A surface that mixes carboxylates with nonpolar side chains poses a chemical problem: any partner that covers it must displace water from groups that hold water very differently. The target here, an outer membrane protein beta-barrel domain-containing protein from Gammaproteobacteria, presents such a surface across several strands and loops.

Target sequence: MKKPWFAGVAFCALTLSSAVFASHNVYGTFKGGWSDLDARDIPSGVDTTDASFSLLVGVSFPLDRHDTFSLGVEGGGVWLGSFGNDSELELSGIEAAVMGKAHVANGTDVFLRVGALRWDADLDHGSDDDGTDGFWGIGFTYGLDKLKFRGSVDRYSLDEVDVETYTLGLEYPFN

The starting design is a 64-residue minibinder with three helices: NPPPHSPAYLAERALRRRKRARYARHGGMSLREQLIAHWLNNYDLPPEERRALRRYLARRAAAR

The predicted pose of the binder on its target:
């Protein structure tokens, strides 16, 4: 029943996925820290900080022969936190980012991320909100073997509400 | 600019439509405005802060 070209297309997609995994640095990152809600005219006494967590998967490819620069993409889930004295705002989402890395010292890379977050906001009175907005961030990785430490600062701009996160975590290569 | 029937143009238009529909569900208020209205209605604020937040919401409502 199925035509040969359909099976051929599926096989090529699987083959290309395997070739990317084998020839590129595919990695996972889990990081945690805290977040700070930065909205103008926040009343005094409102709780604007909470814990933040991210679980990301990414791939990077070198841009030069000396592996000084690389370009990558990564994405995954983010918990930005719950804010307000009664946790009346909860923010989470799924992000995707393009990142550039530079090797600056033995074992140390620095990076810049630019991406988008599909966020979900849960407000205490049952009115949910959601959207897609941009973010950017900077950070570093450090390690001399496969497992690396990762630190980052990211700034999410969510419909006139800015959230800044400060995280530390681990980055693990899958290849 | 992409051509009027390109996938990129249609995707961008769909995103703008979703954003506009979201604002309509919330009386034209952004997430920030919704939070400020919540704090104004549910917190015991000093009079200066209360007046500032009411002025902000009034300016935003007038600009809509």
């Amino acid at each position: 029943m199925k035509k040969p070209w359909f099976a051929g297309v599926a096989f090529c997609a699987l083959t290309l996925s395997s070739a990317v995994f084998a020839s590129h640095n595919v990695y996972g990152t889990f990081k945690g820290g805290w977040s700070d809600l930065d909205a103008r005219d926040i009343p005094s006494g409102v709780d604007t900080t909470d814990a933040s967590f991210s679980l990301l998967v990414g791939v990077s490819f070198p841009l030069d022969r000396h592996d000084t620069f690389s370009l990558g993409v990564e994405g995954g889930g983010v918990w930005l936190g719950s804010f307000g004295n009664d946790s009346e705002l909860e923010l989470s989402g799924i992000e995707a980012a393009v990142m550039g890395k530079a090797h600056v010292a033995n074992g140390t890379d620095v990076f810049l991320r630019v991406g988008a977050l599909r966020w979900d906001a849960d407000l205490d009175h049952g009115s949910d909100d959601d959207g897609t907005d941009g973010f950017w961030g900077i950070g570093f990785t450090y390690g001399l073997d496969k497992l690396k430490f990762r630190g980052s600062v990211d700034r999410y701009s969510l419909d006139e509400v800015d959230v800044e996160t400060y995280t530390l975590g681990l980055e693990y290569p899958f290849n | 600019n992409p051509p009027p029937h390109s996938p990129a143009y249609l995707a961008e238009r769909a995103l703008r439509r979703r954003k506009r529909a979201r604002y309509a569900r919330h009386g034209g208020m952004s997430l920030r405005e919704q939070l400020i209205a919540h704090w104004l209605n549910n917190y015991d604020l000093p009079p200066e802060e209360r007046r500032a937040l009411r002025r902000y919401l009034a300016r935003r409502a007038a600009a809509r």

Structures and changes in binding alike come from prediction rather than measurement. Each variant carries substitutions in the binder and is compared with the baseline, the best design up to that point.

The first variant, L to F at position 31 in helix 2, is predicted to strengthen binding. Leucine lies against target W119, D159 and V161. Phenylalanine keeps these neighbors and reaches target L89, L91, A121 and L158, suggesting that the ring fills a largely nonpolar patch more completely. This becomes the baseline.

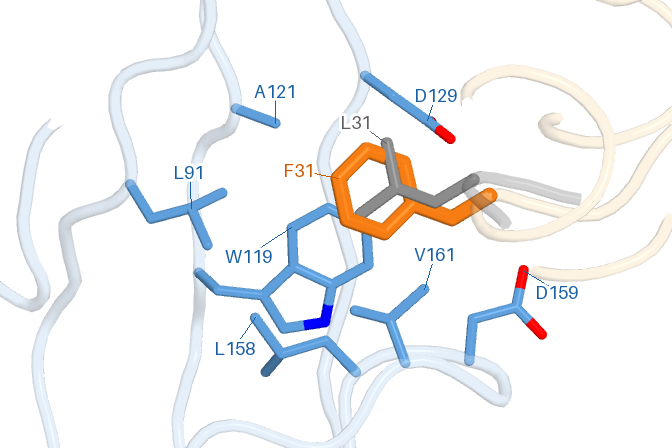
L to F at position 31, with the old side chain gray, the new one orange and target residues, including L91, W119 and V161, blue. Throughout, dashed lines are the polar contacts of just the one model drawn; the text counts only contacts that most of the models share.

Combining R to N at position 22 with F to W at position 31 ranks far lower. In the baseline, R22 of binder helix 1 forms salt bridges with target D129 and D159. Asparagine lacks the charge, and tryptophan may be too bulky for its patch. The variant cannot be placed reliably on the target, however, so both explanations are conjecture. Neither substitution is kept.

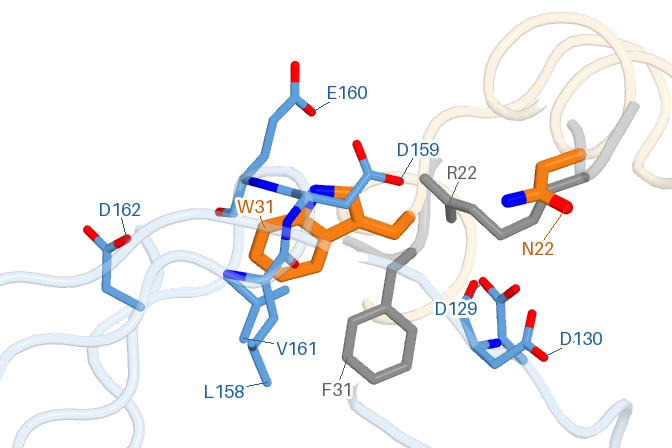
R to N at position 22 and F to W at position 31, superimposed on the baseline pose near target D129, D159 and V161.

Y to R at position 23, together with H to Y at position 38, is expected to help. On helix 1, arginine replaces a hydrogen bond to target D159 with salt bridges to D159 and E160. On helix 2, tyrosine stays against target E88 and L123, trading histidine's hydrogen bond to E88 for one to the D124 backbone. Either could supply the gain, and both enter the baseline.

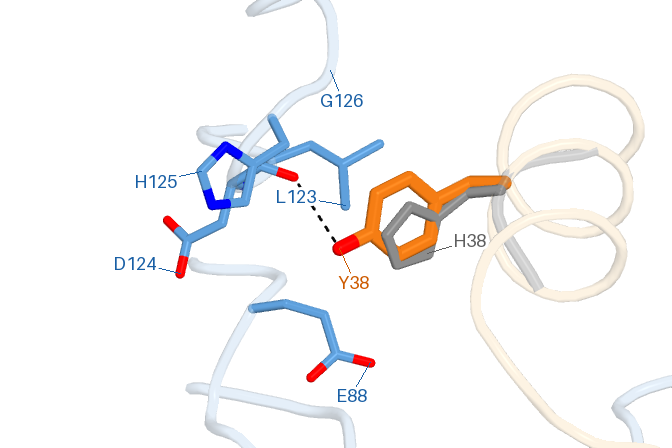
H to Y at position 38, beside target E88, L123 and D124.

L to F at position 15 is predicted to be neutral. Both side chains rest on target T132 from helix 1, so the larger ring finds no new partner. The baseline keeps leucine.

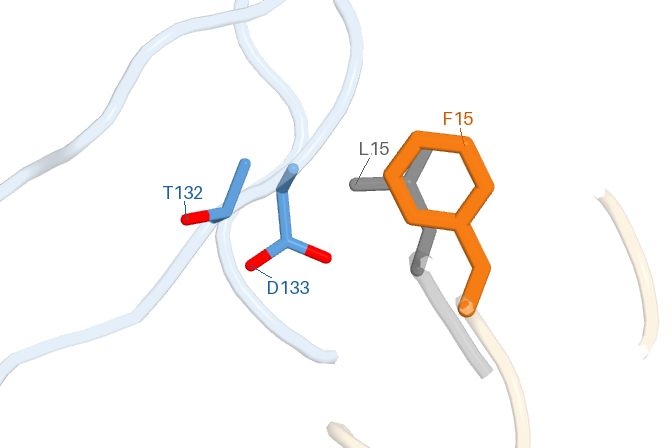
L to F at position 15, near target T132 and D133.

Two reversions, F to L at position 31 and Y to H at position 38, are predicted to weaken binding. Leucine no longer reaches target L91 and L158, while histidine gives up L123 and the D124 backbone, though it touches H125. The larger aromatic side chains appear useful, at least as a pair, and remain in the baseline.

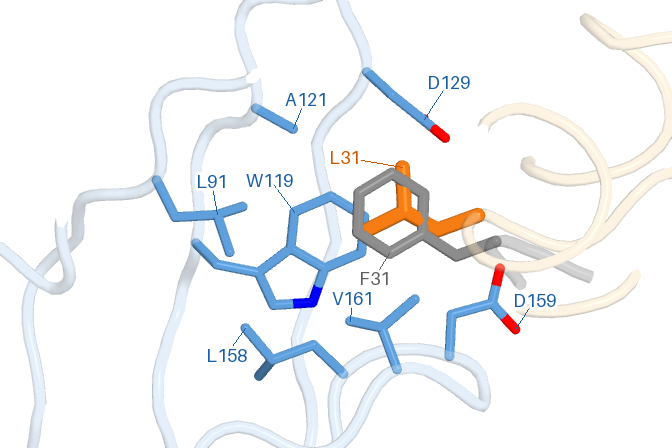
F to L at position 31, among target L91, W119, L158 and V161.

L to F at position 15 returns alongside K to R at position 19, and the variant ranks higher. Lysine simply lies against target D159, whereas arginine adds a salt bridge to D133. Phenylalanine now extends beyond target T132 to A116, D133 and G134. Since the ring alone made no clear difference, the arginine a helical turn away probably matters, either directly or by helping to seat it. Both are carried forward.

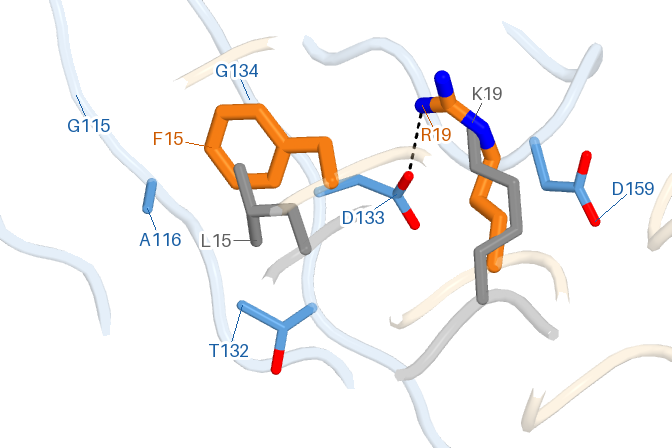
L to F at position 15 and K to R at position 19, with target A116, T132, D133 and D159.

S to Y at position 30 with R to Y at position 32 is expected to hurt. In the loop before helix 2, serine's hydrogen bond to target E160 gives way to bonds with the target backbone. Binder Y32 finds target I42 and V161 but cannot reproduce arginine's salt bridge to E160. Binder F15 also loses much of its packing, and these losses may outweigh the new contacts. The baseline stands.

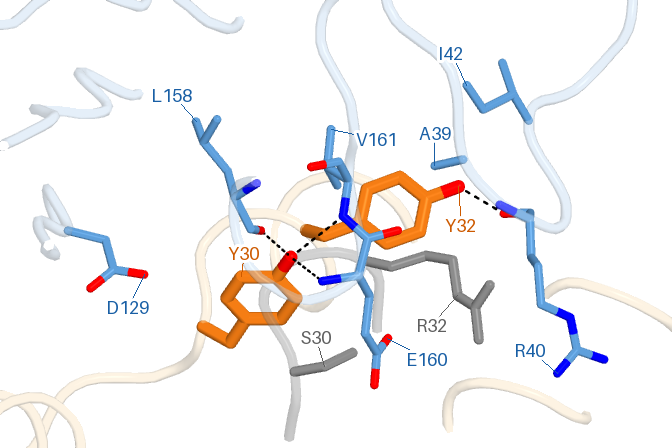
S to Y at position 30 and R to Y at position 32, near target R40, I42, E160 and V161.

R to A at position 18 with I to L at position 36 is predicted to be beneficial. Alanine largely withdraws from target T132, and leucine sits against target D41 as isoleucine did, so the local contacts explain little. The effect may be indirect: binder R32 gains a salt bridge to target D41, touches V161 and escapes the like charge of target R40. Both substitutions join the baseline.

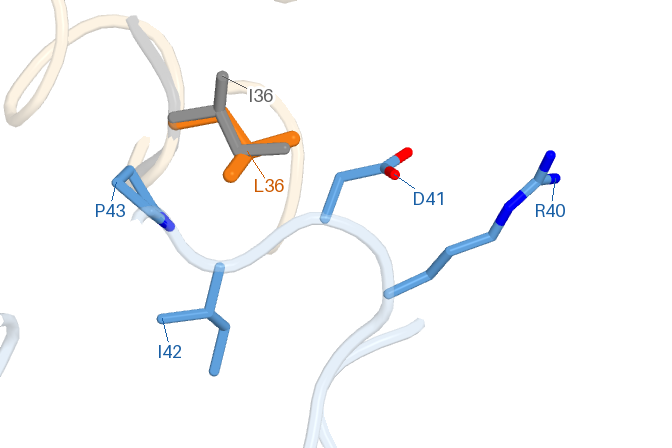
I to L at position 36, beside target R40, D41, I42 and P43.

F to R at position 15 with R to A at position 22 is predicted to weaken binding greatly. Neither new residue holds a lasting contact. Helix 1 loses both its aromatic packing around target T132 and the salt bridges from position 22 to target D129 and D159. The cost cannot be divided between them, and the variant is dropped.

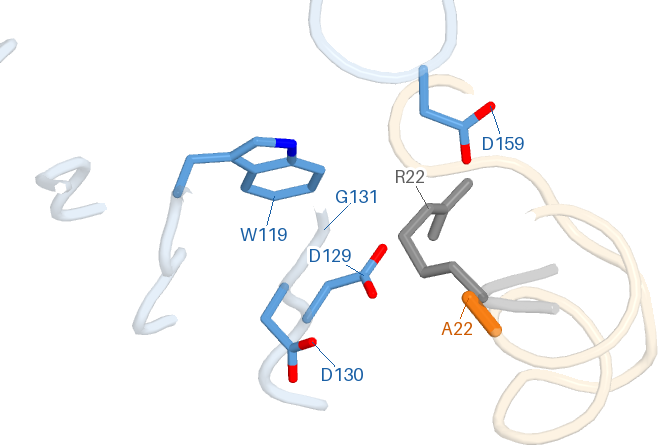
R to A at position 22, with target W119, D129, D130 and D159.

L to N at position 35 with Y to A at position 38 ranks lower. Leucine covers target L89, L123 and V161, a nonpolar cluster that polar asparagine only grazes. Alanine is too short to reach target E88 or the D124 backbone. Helix 2 presumably buries less surface, and the baseline is unchanged.

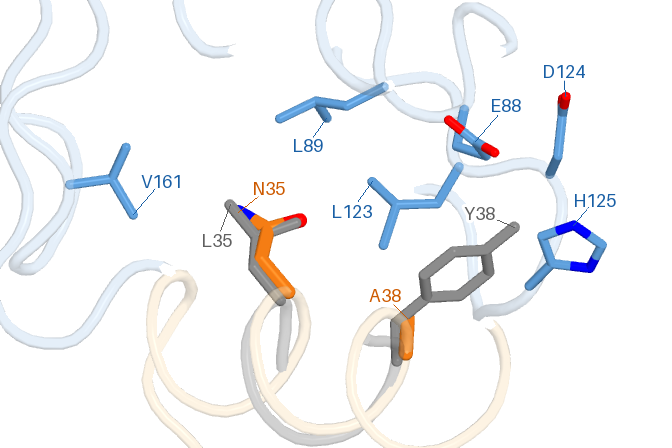
L to N at position 35 and Y to A at position 38, facing target E88, L89, L123 and V161.

L to A at position 35 with L to E at position 36 is predicted to be strongly deleterious. Alanine scarcely reaches target L89 and L123, and glutamate brings a negative charge near target D41, where leucine had packed. The binder shifts, and its F15 loses target A116, T132 and D133. Lost nonpolar contact and repulsion may both contribute; neither substitution is retained.

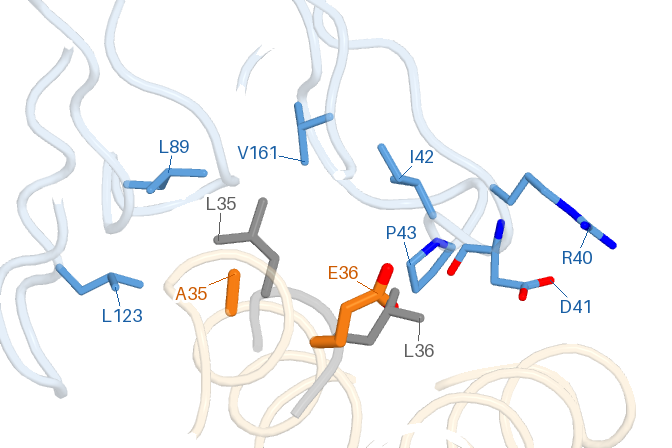
L to A at position 35 and L to E at position 36, near target D41, L89 and L123.

R to I at position 22 with Q to N at position 34 ranks far lower. Isoleucine forfeits arginine's contact with target W119 and its salt bridges to D129 and D159. Asparagine bonds to the target S127 backbone, where glutamine only brushed D129, but binder F15 loses packing. The variant is discarded. Every replacement of binder R22 accompanies a large predicted loss, which implicates it, although it is never changed alone.

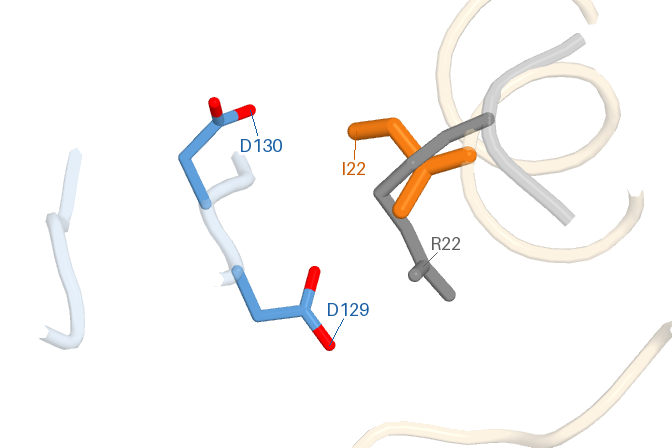
R to I at position 22 near target D129 and D130, with the earlier binder superimposed on the new pose.

W to F at position 39 with Y to F at position 56 is expected to make little difference. Binder F39 keeps target P43 and V46 but loses tryptophan's contact with I42 and hydrogen bond to E88, which therefore seem dispensable here. On helix 3, either ring at position 56 merely skims target D41. The baseline is retained.

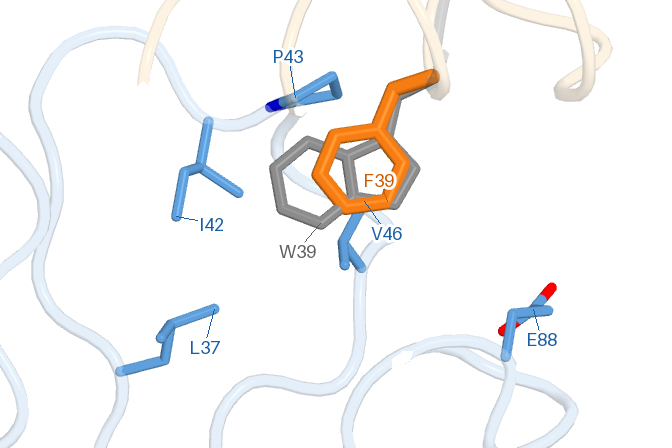
W to F at position 39, with target I42, P43, V46 and E88.

Y to F at position 38 with R to S at position 60 is predicted to be neutral. Phenylalanine preserves the packing against target E88 and L123 without bonding to D124, and serine gives up the salt bridge from helix 3 to target E160. The ring at position 38 thus seems to matter more than its hydroxyl. Neither substitution is adopted.

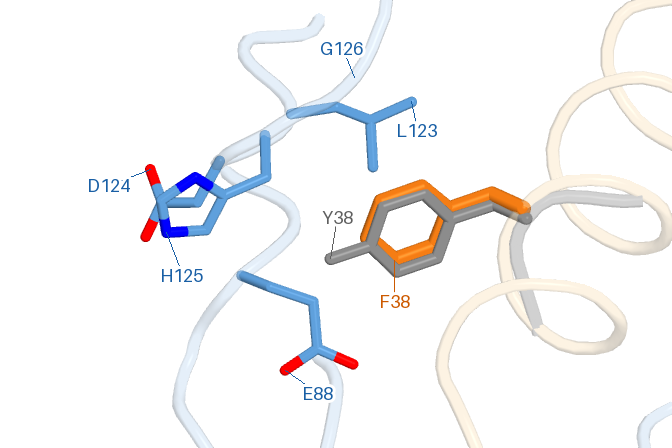
Y to F at position 38, beside target E88, L123, D124 and G126.

F to Y at position 31 with L to A at position 53 is expected to hurt. Tyrosine loses target L91 and L158, perhaps because its hydroxyl is poorly accommodated among nonpolar groups, and binder R19 and R32 lose salt bridges to target D159 and E160, respectively. Alanine removes only a glancing contact with target P43, though it could also loosen the binder's own fold. The baseline stays.

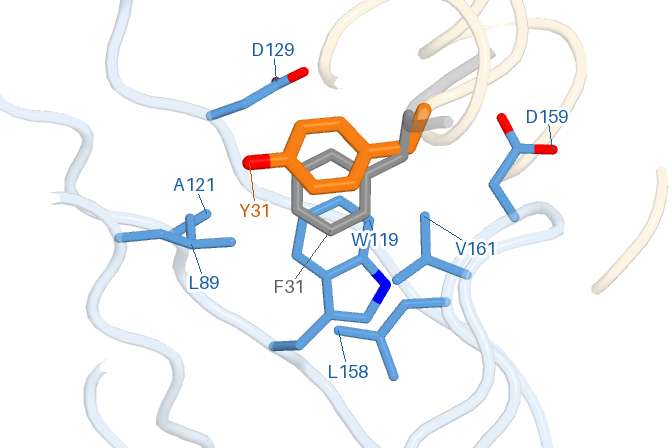
F to Y at position 31, among target W119, A121, L158 and V161.

Y to N at position 38 with E to F at position 49 is predicted to weaken binding. Asparagine bonds to the target G126 backbone but abandons E88 and L123, again suggesting a need for the ring. On helix 3, phenylalanine exchanges hydrogen bonds to target S44 for contact with P43. Binder Y43 also loosens its hold on target V46 and N85. The variant is set aside.

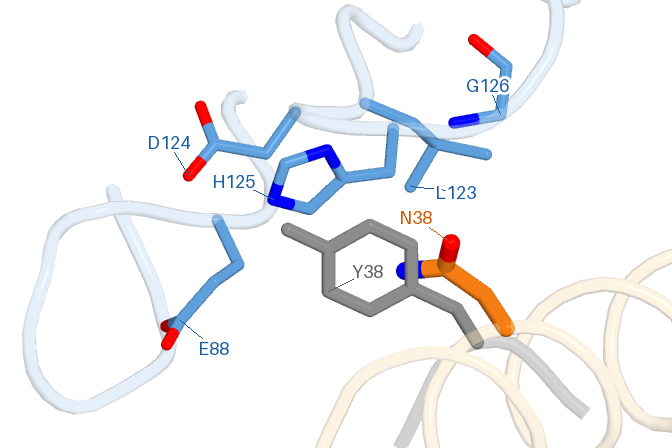
Y to N at position 38, near target E88, L123 and G126.

The best design is the baseline reached with R to A at position 18 and I to L at position 36, which also carries F15, R19, R23, F31 and Y38. It ranks far higher than the start, with a confidently predicted interface.

Final sequence: NPPPHSPAYLAERAFRRARRARRARHGGMSFREQLLAYWLNNYDLPPEERRALRRYLARRAAAR

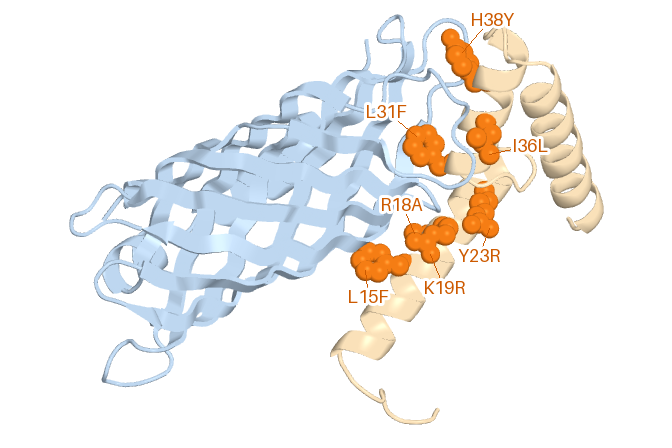
The final complex, with the target pale blue, the binder pale orange and side chains that differ from the start as orange spheres.

The predictions favor a binder that pairs nonpolar packing with positive charge. On helix 2, they favor phenylalanine at position 31 against target L91, W119 and L158, leucine at 35 over target L89 and L123, and tyrosine or phenylalanine at 38. On helix 1, they favor arginines at 19, 22 and 23 facing target D129, D133, D159 and E160, with phenylalanine at 15 alongside. Binder positions 39, 56 and 60 appear to tolerate the substitutions tried.

The evidence comes mostly from paired substitutions, but it argues against removing binder R22, placing leucine, tyrosine or tryptophan at 31, shrinking the side chains at 35 or 38, putting tyrosines at 30 and 32 together, or setting an acid at 36 beside target D41.